# Designing a minibinder for a Myxococcia peptidase C-terminal domain protein

The target is a protein from Myxococcia that contains a peptidase C-terminal archaeal/bacterial domain.

Target sequence: MITWLAPVLWLSSAHADTTEAEACLRPKVWEGYAEGWGVRTMTSTEISDGKTRNYLITLYAGNEYRVQTCSDAGARDLDVLLYSDKGSVVARDNTVDREPVVTFTPSETGTYYLVVYHRAAAVPSGKAAVALAVVYR

Starting binder, 69 residues: DEEEELREKQLNFLKALTSGKDYEYDSDDLDLFKGMTEDEFKELISGFSPDQQEKAINWFKNVYKPLTQ

Structure prediction before any mutation:
Amino acid sequence: MITWLAPVLWLSSAHADTTEAEACLRPKVWEGYAEGWGVRTMTSTEISDGKTRNYLITLYAGNEYRVQTCSDAGARDLDVLLYSDKGSVVARDNTVDREPVVTFTPSETGTYYLVVYHRAAAVPSGKAAVALAVVYR
Amino acid sequence: DEEEELREKQLNFLKALTSGKDYEYDSDDLDLFKGMTEDEFKELISGFSPDQQEKAINWFKNVYKPLTQ
């Protein structure tokens, strides 16, 4: 008689899984290399439901930039917004998506605010891992 | 004291924010300004250069407030 063997992992952790987020992001960056995109920044972080991770970055006029993101299964909805140094929204992706992407070609070299907003969690813990890449060509 | 420590954290954050260098911050950093009015914010940064004041005020009004309201 076989006793019930439940999967050990289904309740073992409420943690965000950055490995999953990075694994999702990696093919997008690889595809970008084939299309001529170079990597300016790659990073990953944990963002709780209703919270943001914010990046102050310099972008140069004459380059086309793309911000690619992936989350693990912890997020149902991520938003990505890019603001000018005057506070104007210059690009956004606020569709219901775990892999938002924005593209922007600055007319002025300067400082920009990149905001990743965990708008809606998919899991009770409310935590999501988010990997992002800022690429340029 | 707590009040002086909070002001120091607020000013250090805003100096980094207006420095022109790459910087990362999160919602805990945004919480430093919870409940602050625009007038209180302007007083906080009154010692910054005019250019830094403009950038900080634009951030507070157009980036911070929409994210925290």
């Amino acid at each position: 008689m076989i006793t019930w063997l439940a999967p050990v992992l289904w309740l073992s952790s409420a943690h965000a899984d950055t490995t999953e987020a990075e694994a999702c992001l990696r093919p997008k960056v690889w595809e970008g290399y084939a299309e001529g995109w170079g990597v300016r920044t790659m990073t990953s972080t944990e963002i709780s439901d209703g919270k943001t991770r914010n990046y102050l970055i310099t972008l140069y006029a004459g380059n086309e930039y793309r911000v690619q993101t992936c989350s693990d299964a912890g997020a149902r909805d991520l938003d990505v917004l890019l603001y000018s140094d005057k506070g104007s929204v210059v690009a956004r992706d606020n569709t219901v998506d775990r892999e938002p992407v924005v593209t922007f070609t600055p007319s002025e070299t300067g400082t920009y605010y990149l905001v990743v907003y965990h708008r809606a969690a998919a899991v009770p813990s409310g935590k999501a891992a988010v990997a992002l890449a800022v690429v340029y060509r | 004291d707590e009040e002086e420590e909070l002001r120091e954290k607020q000013l250090n954050f805003l100096k980094a924010l207006t420095s022109g260098k790459d910087y990362e911050y999160d919602s805990d950093d945004l919480d430093l300004f919870k409940g602050m009015t625009e007038d209180e914010f302007k007083e906080l940064i009154s010692g910054f250069s005019p250019d830094q004041q403009e950038k900080a005020i634009n951030w507070f009004k157009n980036v911070y407030k929409p994210l925290t309201q």

The site consists of the target's strand from Lys51 to Thr58, further strand residues including Arg40, Tyr83, Tyr113 and Val115, and a loop from Asp85 to Gly87. All structures and binding effects here are computed predictions, and none is an experimental finding.

The starting binder lays its own short strand, Tyr23 to Asp26, alongside target Arg53 to Leu56, while its helix 4 lies against the target's loop and neighbouring tyrosines. Each variant is made from the running best, initially this design, and compared with it. Edits always refer to the binder.

## Helices 2 and 4

Problem: What does L30M + V63L do, with one edit in helix 2 and the other in helix 4?

Solution: The variant ranks better and becomes the running best. Binder Leu63 keeps valine's contact with target Tyr83 and also reaches Tyr113, which binder Leu17 leaves. Binder Met30, like the leucine before it, only grazes target Thr52 and Asn54. Better nonpolar coverage of the tyrosines may help, but neither edit is tested alone.

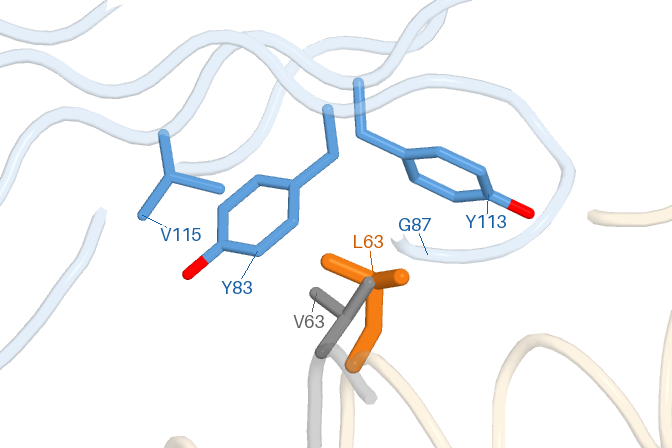
V63L near target Tyr83, Gly87, Tyr113 and Val115, with the old side chain gray, the new one orange and target residues blue. The close-ups each come from a single predicted structure, whose polar contacts are dashed; the discussion ignores those that don't recur across predictions.

## The paired strands and their surroundings

Problem: How does Y25W + L63V fare, enlarging a strand residue and restoring valine in helix 4?

Solution: Predicted affinity increases, and both edits carry forward. Binder Trp25 keeps the backbone hydrogen bonds to target Asn54, while its broader ring adds contact with Tyr55, Leu56 and Tyr113, a plausible source of the gain. Binder Val63 still touches both target tyrosines, so leucine is not needed for that. Binder Leu17 returns to target Tyr113, and binder Lys55 gains a salt bridge to target Asp85.

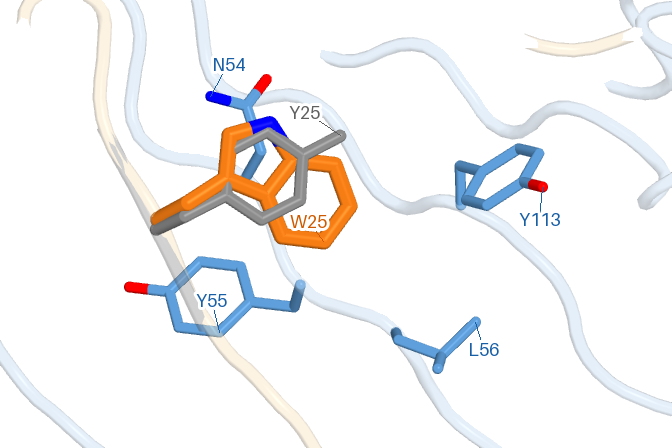
Y25W beside target Asn54, Tyr55, Leu56 and Tyr113.

Problem: What follows from F13L + G20T + Y23F, spanning helix 1, the next loop and the strand?

Solution: This combination is expected to enhance affinity and becomes the running best. Binder Thr20 gains a hydrogen bond from its backbone to target Thr58. Binder Phe23 pairs with and rests against target Leu56 as tyrosine did, suggesting the hydroxyl is dispensable. Binder position 13 has no lasting target contact either way, and binder Leu17 loosens from target Tyr113. The credit cannot be divided among the edits.

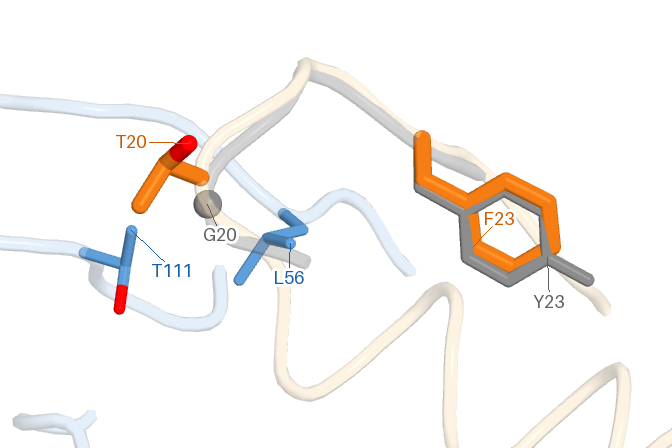
Y23F and G20T with target Leu56 and Thr111.

Problem: What happens when F23D + E24D puts adjacent aspartates in the strand?

Solution: The variant ranks far worse, with no reliably placed complex. In the running best, binder Phe23 covers target Leu56, and binder Glu24 lies against target Tyr55 while forming a salt bridge with Arg53. Aspartate probably suits the nonpolar leucine poorly, may fall short of the arginine, and generally disfavors strands.

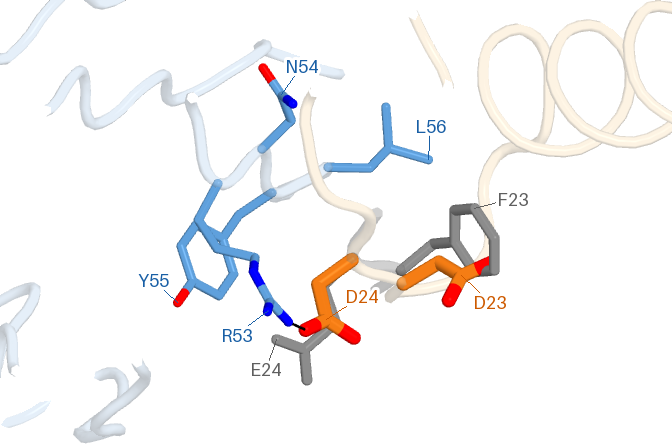
E24D and F23D opposite target Arg53, Asn54, Tyr55 and Leu56.

## Helix 4 and the loop before the strand

Problem: How does A16K + N58D + L67W, in helices 1 and 4, compare?

Solution: Predicted affinity decreases. Binder Trp67 keeps leucine's contacts with target Val115 and Tyr117, adds Thr52 and Leu81, and hydrogen-bonds to Tyr83. Binder Asp58 still touches target Lys86, and binder Lys16, like alanine, just brushes target Leu56. Binder Lys55 trades its salt bridge with target Asp85 for a hydrogen bond to Thr111. That exchange may cost something, but the contacts do not clearly explain the decline.

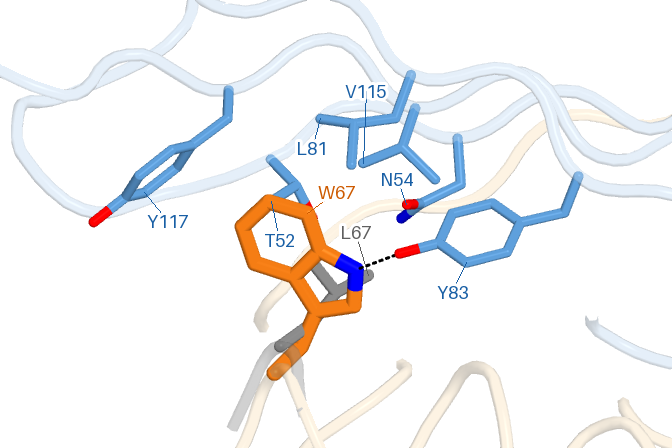
L67W among target Thr52, Leu81, Tyr83, Val115 and Tyr117.

Problem: What is the effect of S19D + N58W, in the loop and helix 4?

Solution: The pair is expected to reduce affinity greatly, and the binder's placement becomes uncertain. In the running best, binder Ser19 skims target Leu56 and Thr111, and binder Asn58 rests against target Lys86. Tryptophan might crowd the target's loop, or the new charge might sit badly near the leucine.

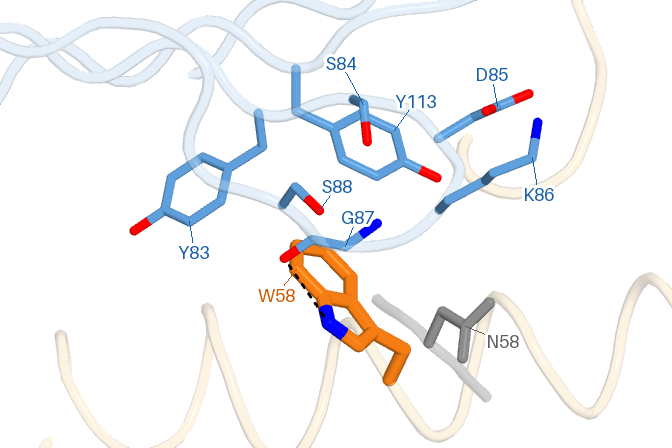
N58W by target Tyr83, Asp85, Lys86, Gly87 and Tyr113.

Problem: Where does D22M + M30S + W59F rank, changing the loop and helices 2 and 4?

Solution: It ranks far worse and yields no dependable complex. Methionine cannot replace binder Asp22's salt bridge to target Arg40, and phenylalanine offers target Tyr113 less ring surface than binder Trp59. Binder Met30 makes little target contact, though serine there could weaken the binder's own fold. Any of these may contribute.

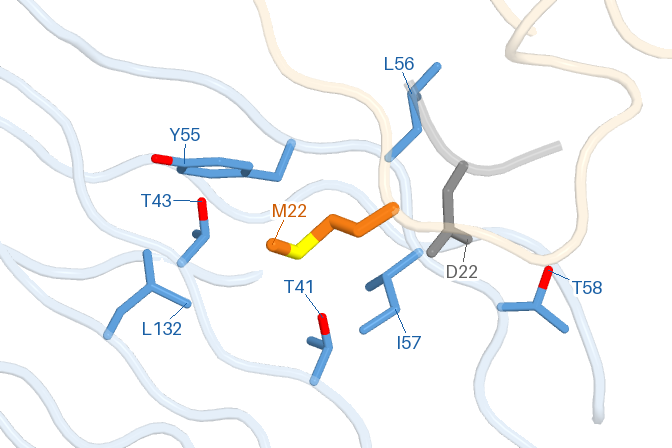
D22M near target Tyr55, Leu56, Ile57 and Thr58.

## The strand and its neighbouring helices

Problem: What does W25M + L67P do to the strand and the end of helix 4?

Solution: Predicted affinity decreases sharply. Binder Met25 still pairs with target Asn54 but loses tryptophan's contacts with Tyr55, Leu56 and Tyr113. Binder Pro67, a poor helix former, leaves target Val115 and Tyr117. Binder Asp26 also loses its salt bridge to target Arg53, and binder Ser27 its backbone pairing with target Thr52. New contacts from binder Leu17 and Asp22 apparently cannot compensate.

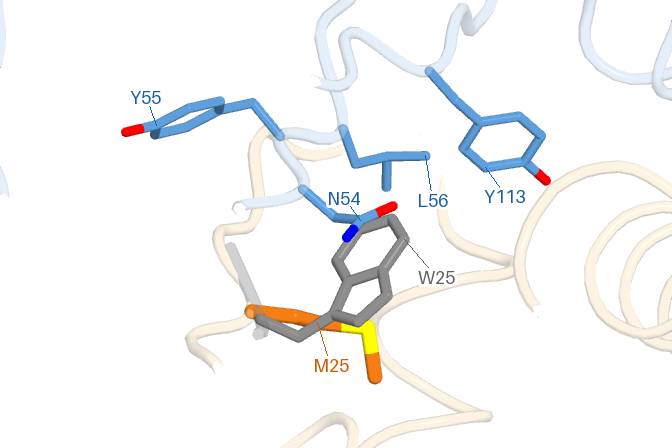
W25M alongside target Asn54, Tyr55, Leu56 and Tyr113.

Problem: How does E24Q + N62I fare, removing a strand charge and a helix 4 amide?

Solution: This variant ranks worse. Binder Gln24 still touches target Arg53 and Tyr55, but a neutral hydrogen bond replaces the salt bridge. Binder Ile62 keeps target Gly87 and gains Tyr83, yet cannot hydrogen-bond to the Lys86 backbone, a role binder Asn58 takes over. Binder Val63 and Leu67 lose target Tyr113 and Tyr117, respectively. Weaker charge pairing and looser helix contact could both matter.

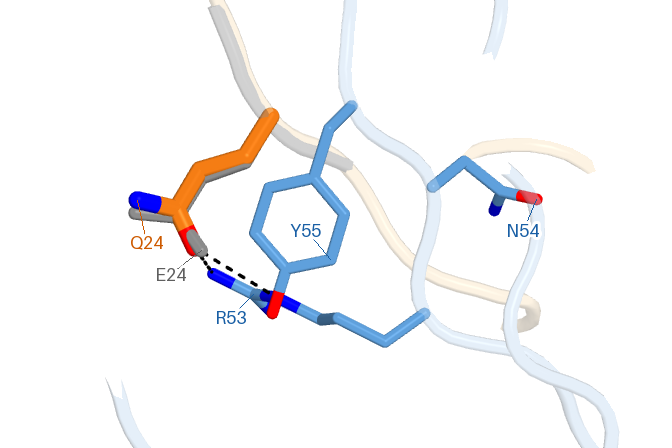
E24Q facing target Arg53, Asn54 and Tyr55.

Problem: What comes of A16N + D26W + S27A, in helix 1 and where the strand meets helix 2?

Solution: A large decrease in affinity is predicted, with no trustworthy binding arrangement. Tryptophan removes the charge that binder Asp26 offers target Arg53, and alanine removes the hydroxyl that binder Ser27 presents to target Thr52. These polar losses seem likelier causes than the edit to binder Ala16, which scarcely meets target Leu56.

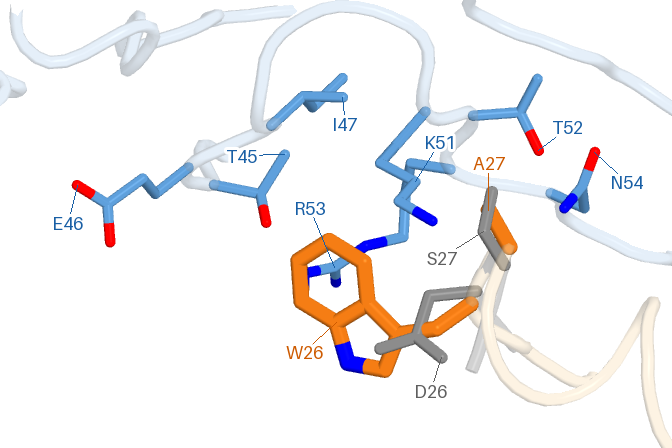
D26W and S27A near target Lys51, Thr52, Arg53 and Asn54.

Problem: How does W25S + V63Q compare, making a strand position and a helix 4 position polar?

Solution: It ranks far worse, and the binder shifts on the target. Binder Ser25 retains only backbone pairing with target Asn54, while binder Gln63 no longer holds target Tyr83 or Tyr113. Binder Thr20 loses its bond to target Thr58, and gains such as a salt bridge from binder Asp28 to target Lys51 seem insufficient. As with methionine, the result is consistent with binder position 25 needing a broad ring, though neither replacement is isolated.

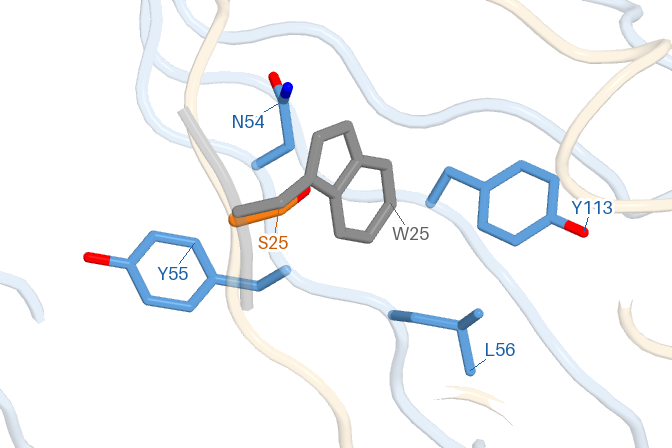
W25S next to target Asn54, Tyr55, Leu56 and Tyr113.

Problem: What does S19V + D22L + F23Y do where the loop enters the strand?

Solution: Predicted affinity decreases steeply, and the complex cannot be modelled with confidence. Binder Tyr23 sits against target Leu56 in earlier designs, so it is a weak suspect. Losing binder Asp22's salt bridge to target Arg40 seems more likely to matter, although valine at the lightly contacting binder position 19 could disturb the loop.

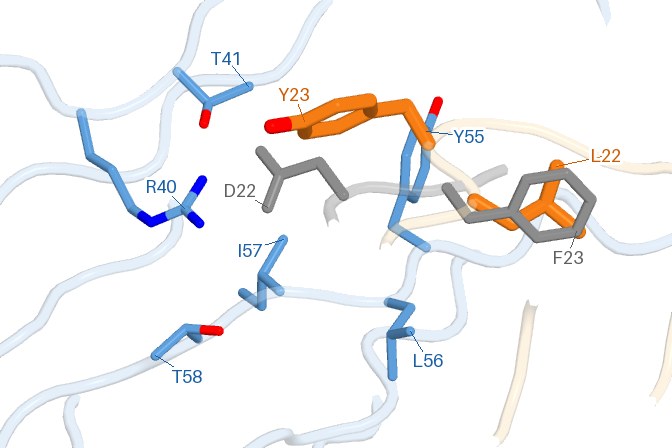
D22L and F23Y near target Arg40, Leu56, Ile57 and Thr58, with the variant laid onto the earlier design's pose.

Problem: How does L17F + E24D + S27N rank, editing the strand and the helices on either side?

Solution: Despite modest chemical changes, it ranks far worse and has no reliable placement. Binder Asp24 keeps its charge but has less reach toward target Arg53. Asparagine may not fit binder Ser27's hydrogen bonds with target Thr52. Phenylalanine adds bulk where binder Leu17 only skims target Leu56 and Tyr113. Their separate effects are unknown.

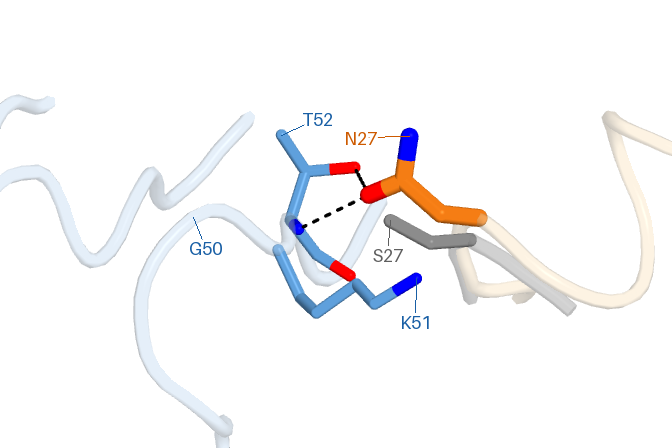
S27N beside target Gly50, Lys51 and Thr52.

Problem: What results from K21I + F23I + E24R, in the loop and strand?

Solution: These edits are expected to reduce affinity markedly, leaving the docking uncertain. Binder Arg24 would put a positive charge where glutamate pairs with target Arg53, so repulsion is plausible. Binder Ile23 also gives up the ring against target Leu56, which binder Lys21 hardly contacts.

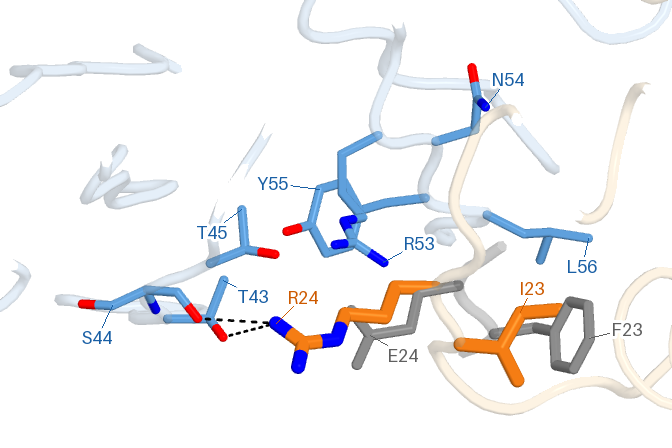
E24R and F23I opposite target Arg53, Asn54, Tyr55 and Leu56.

## Contacts flanking the strand

Problem: What is the effect of N62D + V63L, side by side in helix 4?

Solution: The variant ranks far worse, without a well-defined complex. Binder Leu63 is accommodated in an earlier running best, so suspicion falls on position 62, although the background has changed. Binder Asn62 hydrogen-bonds to the backbone of target Lys86. Aspartate, like isoleucine, lacks the amide donor and would also bring negative charge near target Asp85.

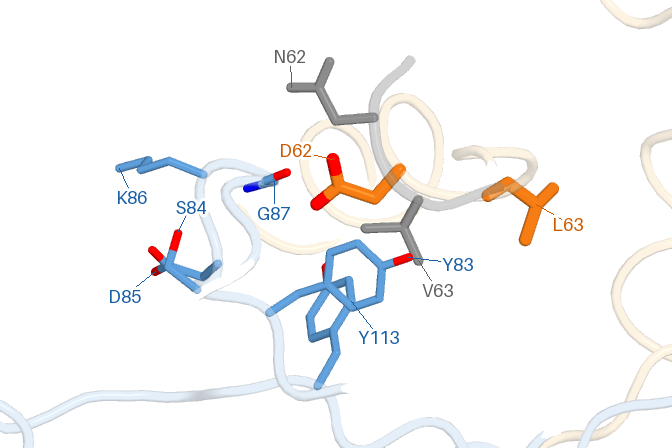
N62D and V63L by target Tyr83, Asp85, Lys86, Gly87 and Tyr113.

Problem: How does L17W + D22N fare, in helix 1 and the following loop?

Solution: Predicted affinity decreases greatly, and no convincing complex emerges. Asparagine keeps roughly the shape of binder Asp22 but lacks its charge for target Arg40, as do methionine and leucine. Tryptophan at binder position 17 might also crowd target Leu56 and Tyr113, so the charge is not proven responsible.

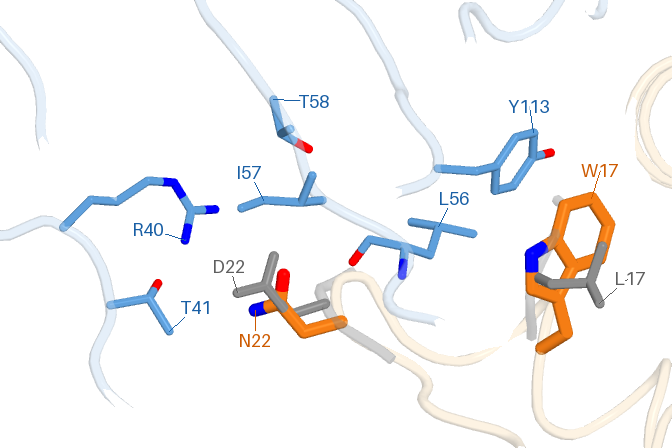
D22N and L17W near target Arg40, Leu56, Thr58 and Tyr113.

## What the target wants from a binder

The overall best carries F13L + G20T + Y23F + Y25W + L30M. It ranks far better than the start, and its interface is predicted with confidence.

Final sequence: DEEEELREKQLNLLKALTSTKDFEWDSDDMDLFKGMTEDEFKELISGFSPDQQEKAINWFKNVYKPLTQ

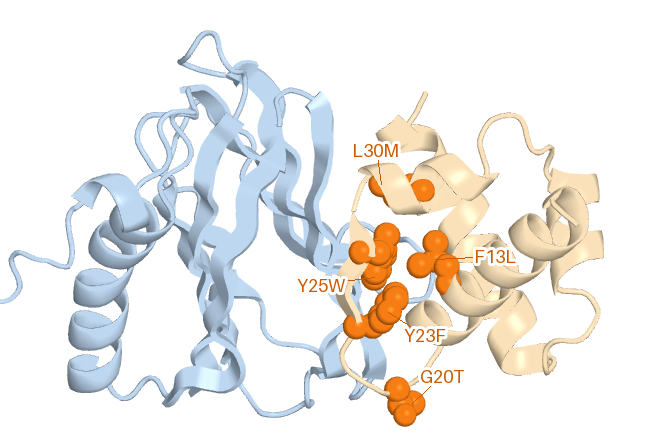
The final complex, with the target pale blue, the binder pale orange and side chains that differ from the start as orange spheres.

The predictions favor a binder strand paired with target Asn54 and Leu56, carrying an aromatic ring at binder position 23 and tryptophan at 25 to reach target Tyr55, Leu56 and Tyr113. Around these, they favor binder Asp22 for target Arg40, binder Glu24 and Asp26 for target Arg53, and the small hydroxyl of binder Ser27 for target Thr52. Binder Thr20 adds a backbone hydrogen bond to target Thr58.

In helix 4, the favored pattern is nonpolar Trp59, Val63 and Leu67 over target Tyr83, Tyr113, Val115 and Tyr117, with binder Lys55, Asn58 and Asn62 meeting the target's loop.

Because edits come in groups, the cautions are inferences. The predictions disfavor removing the binder's acidic charges, shortening Glu24, shrinking Trp25, adding bulk at 17, 58 or 67, replacing the Asn62 amide, and putting a polar residue at 63 or proline at 67.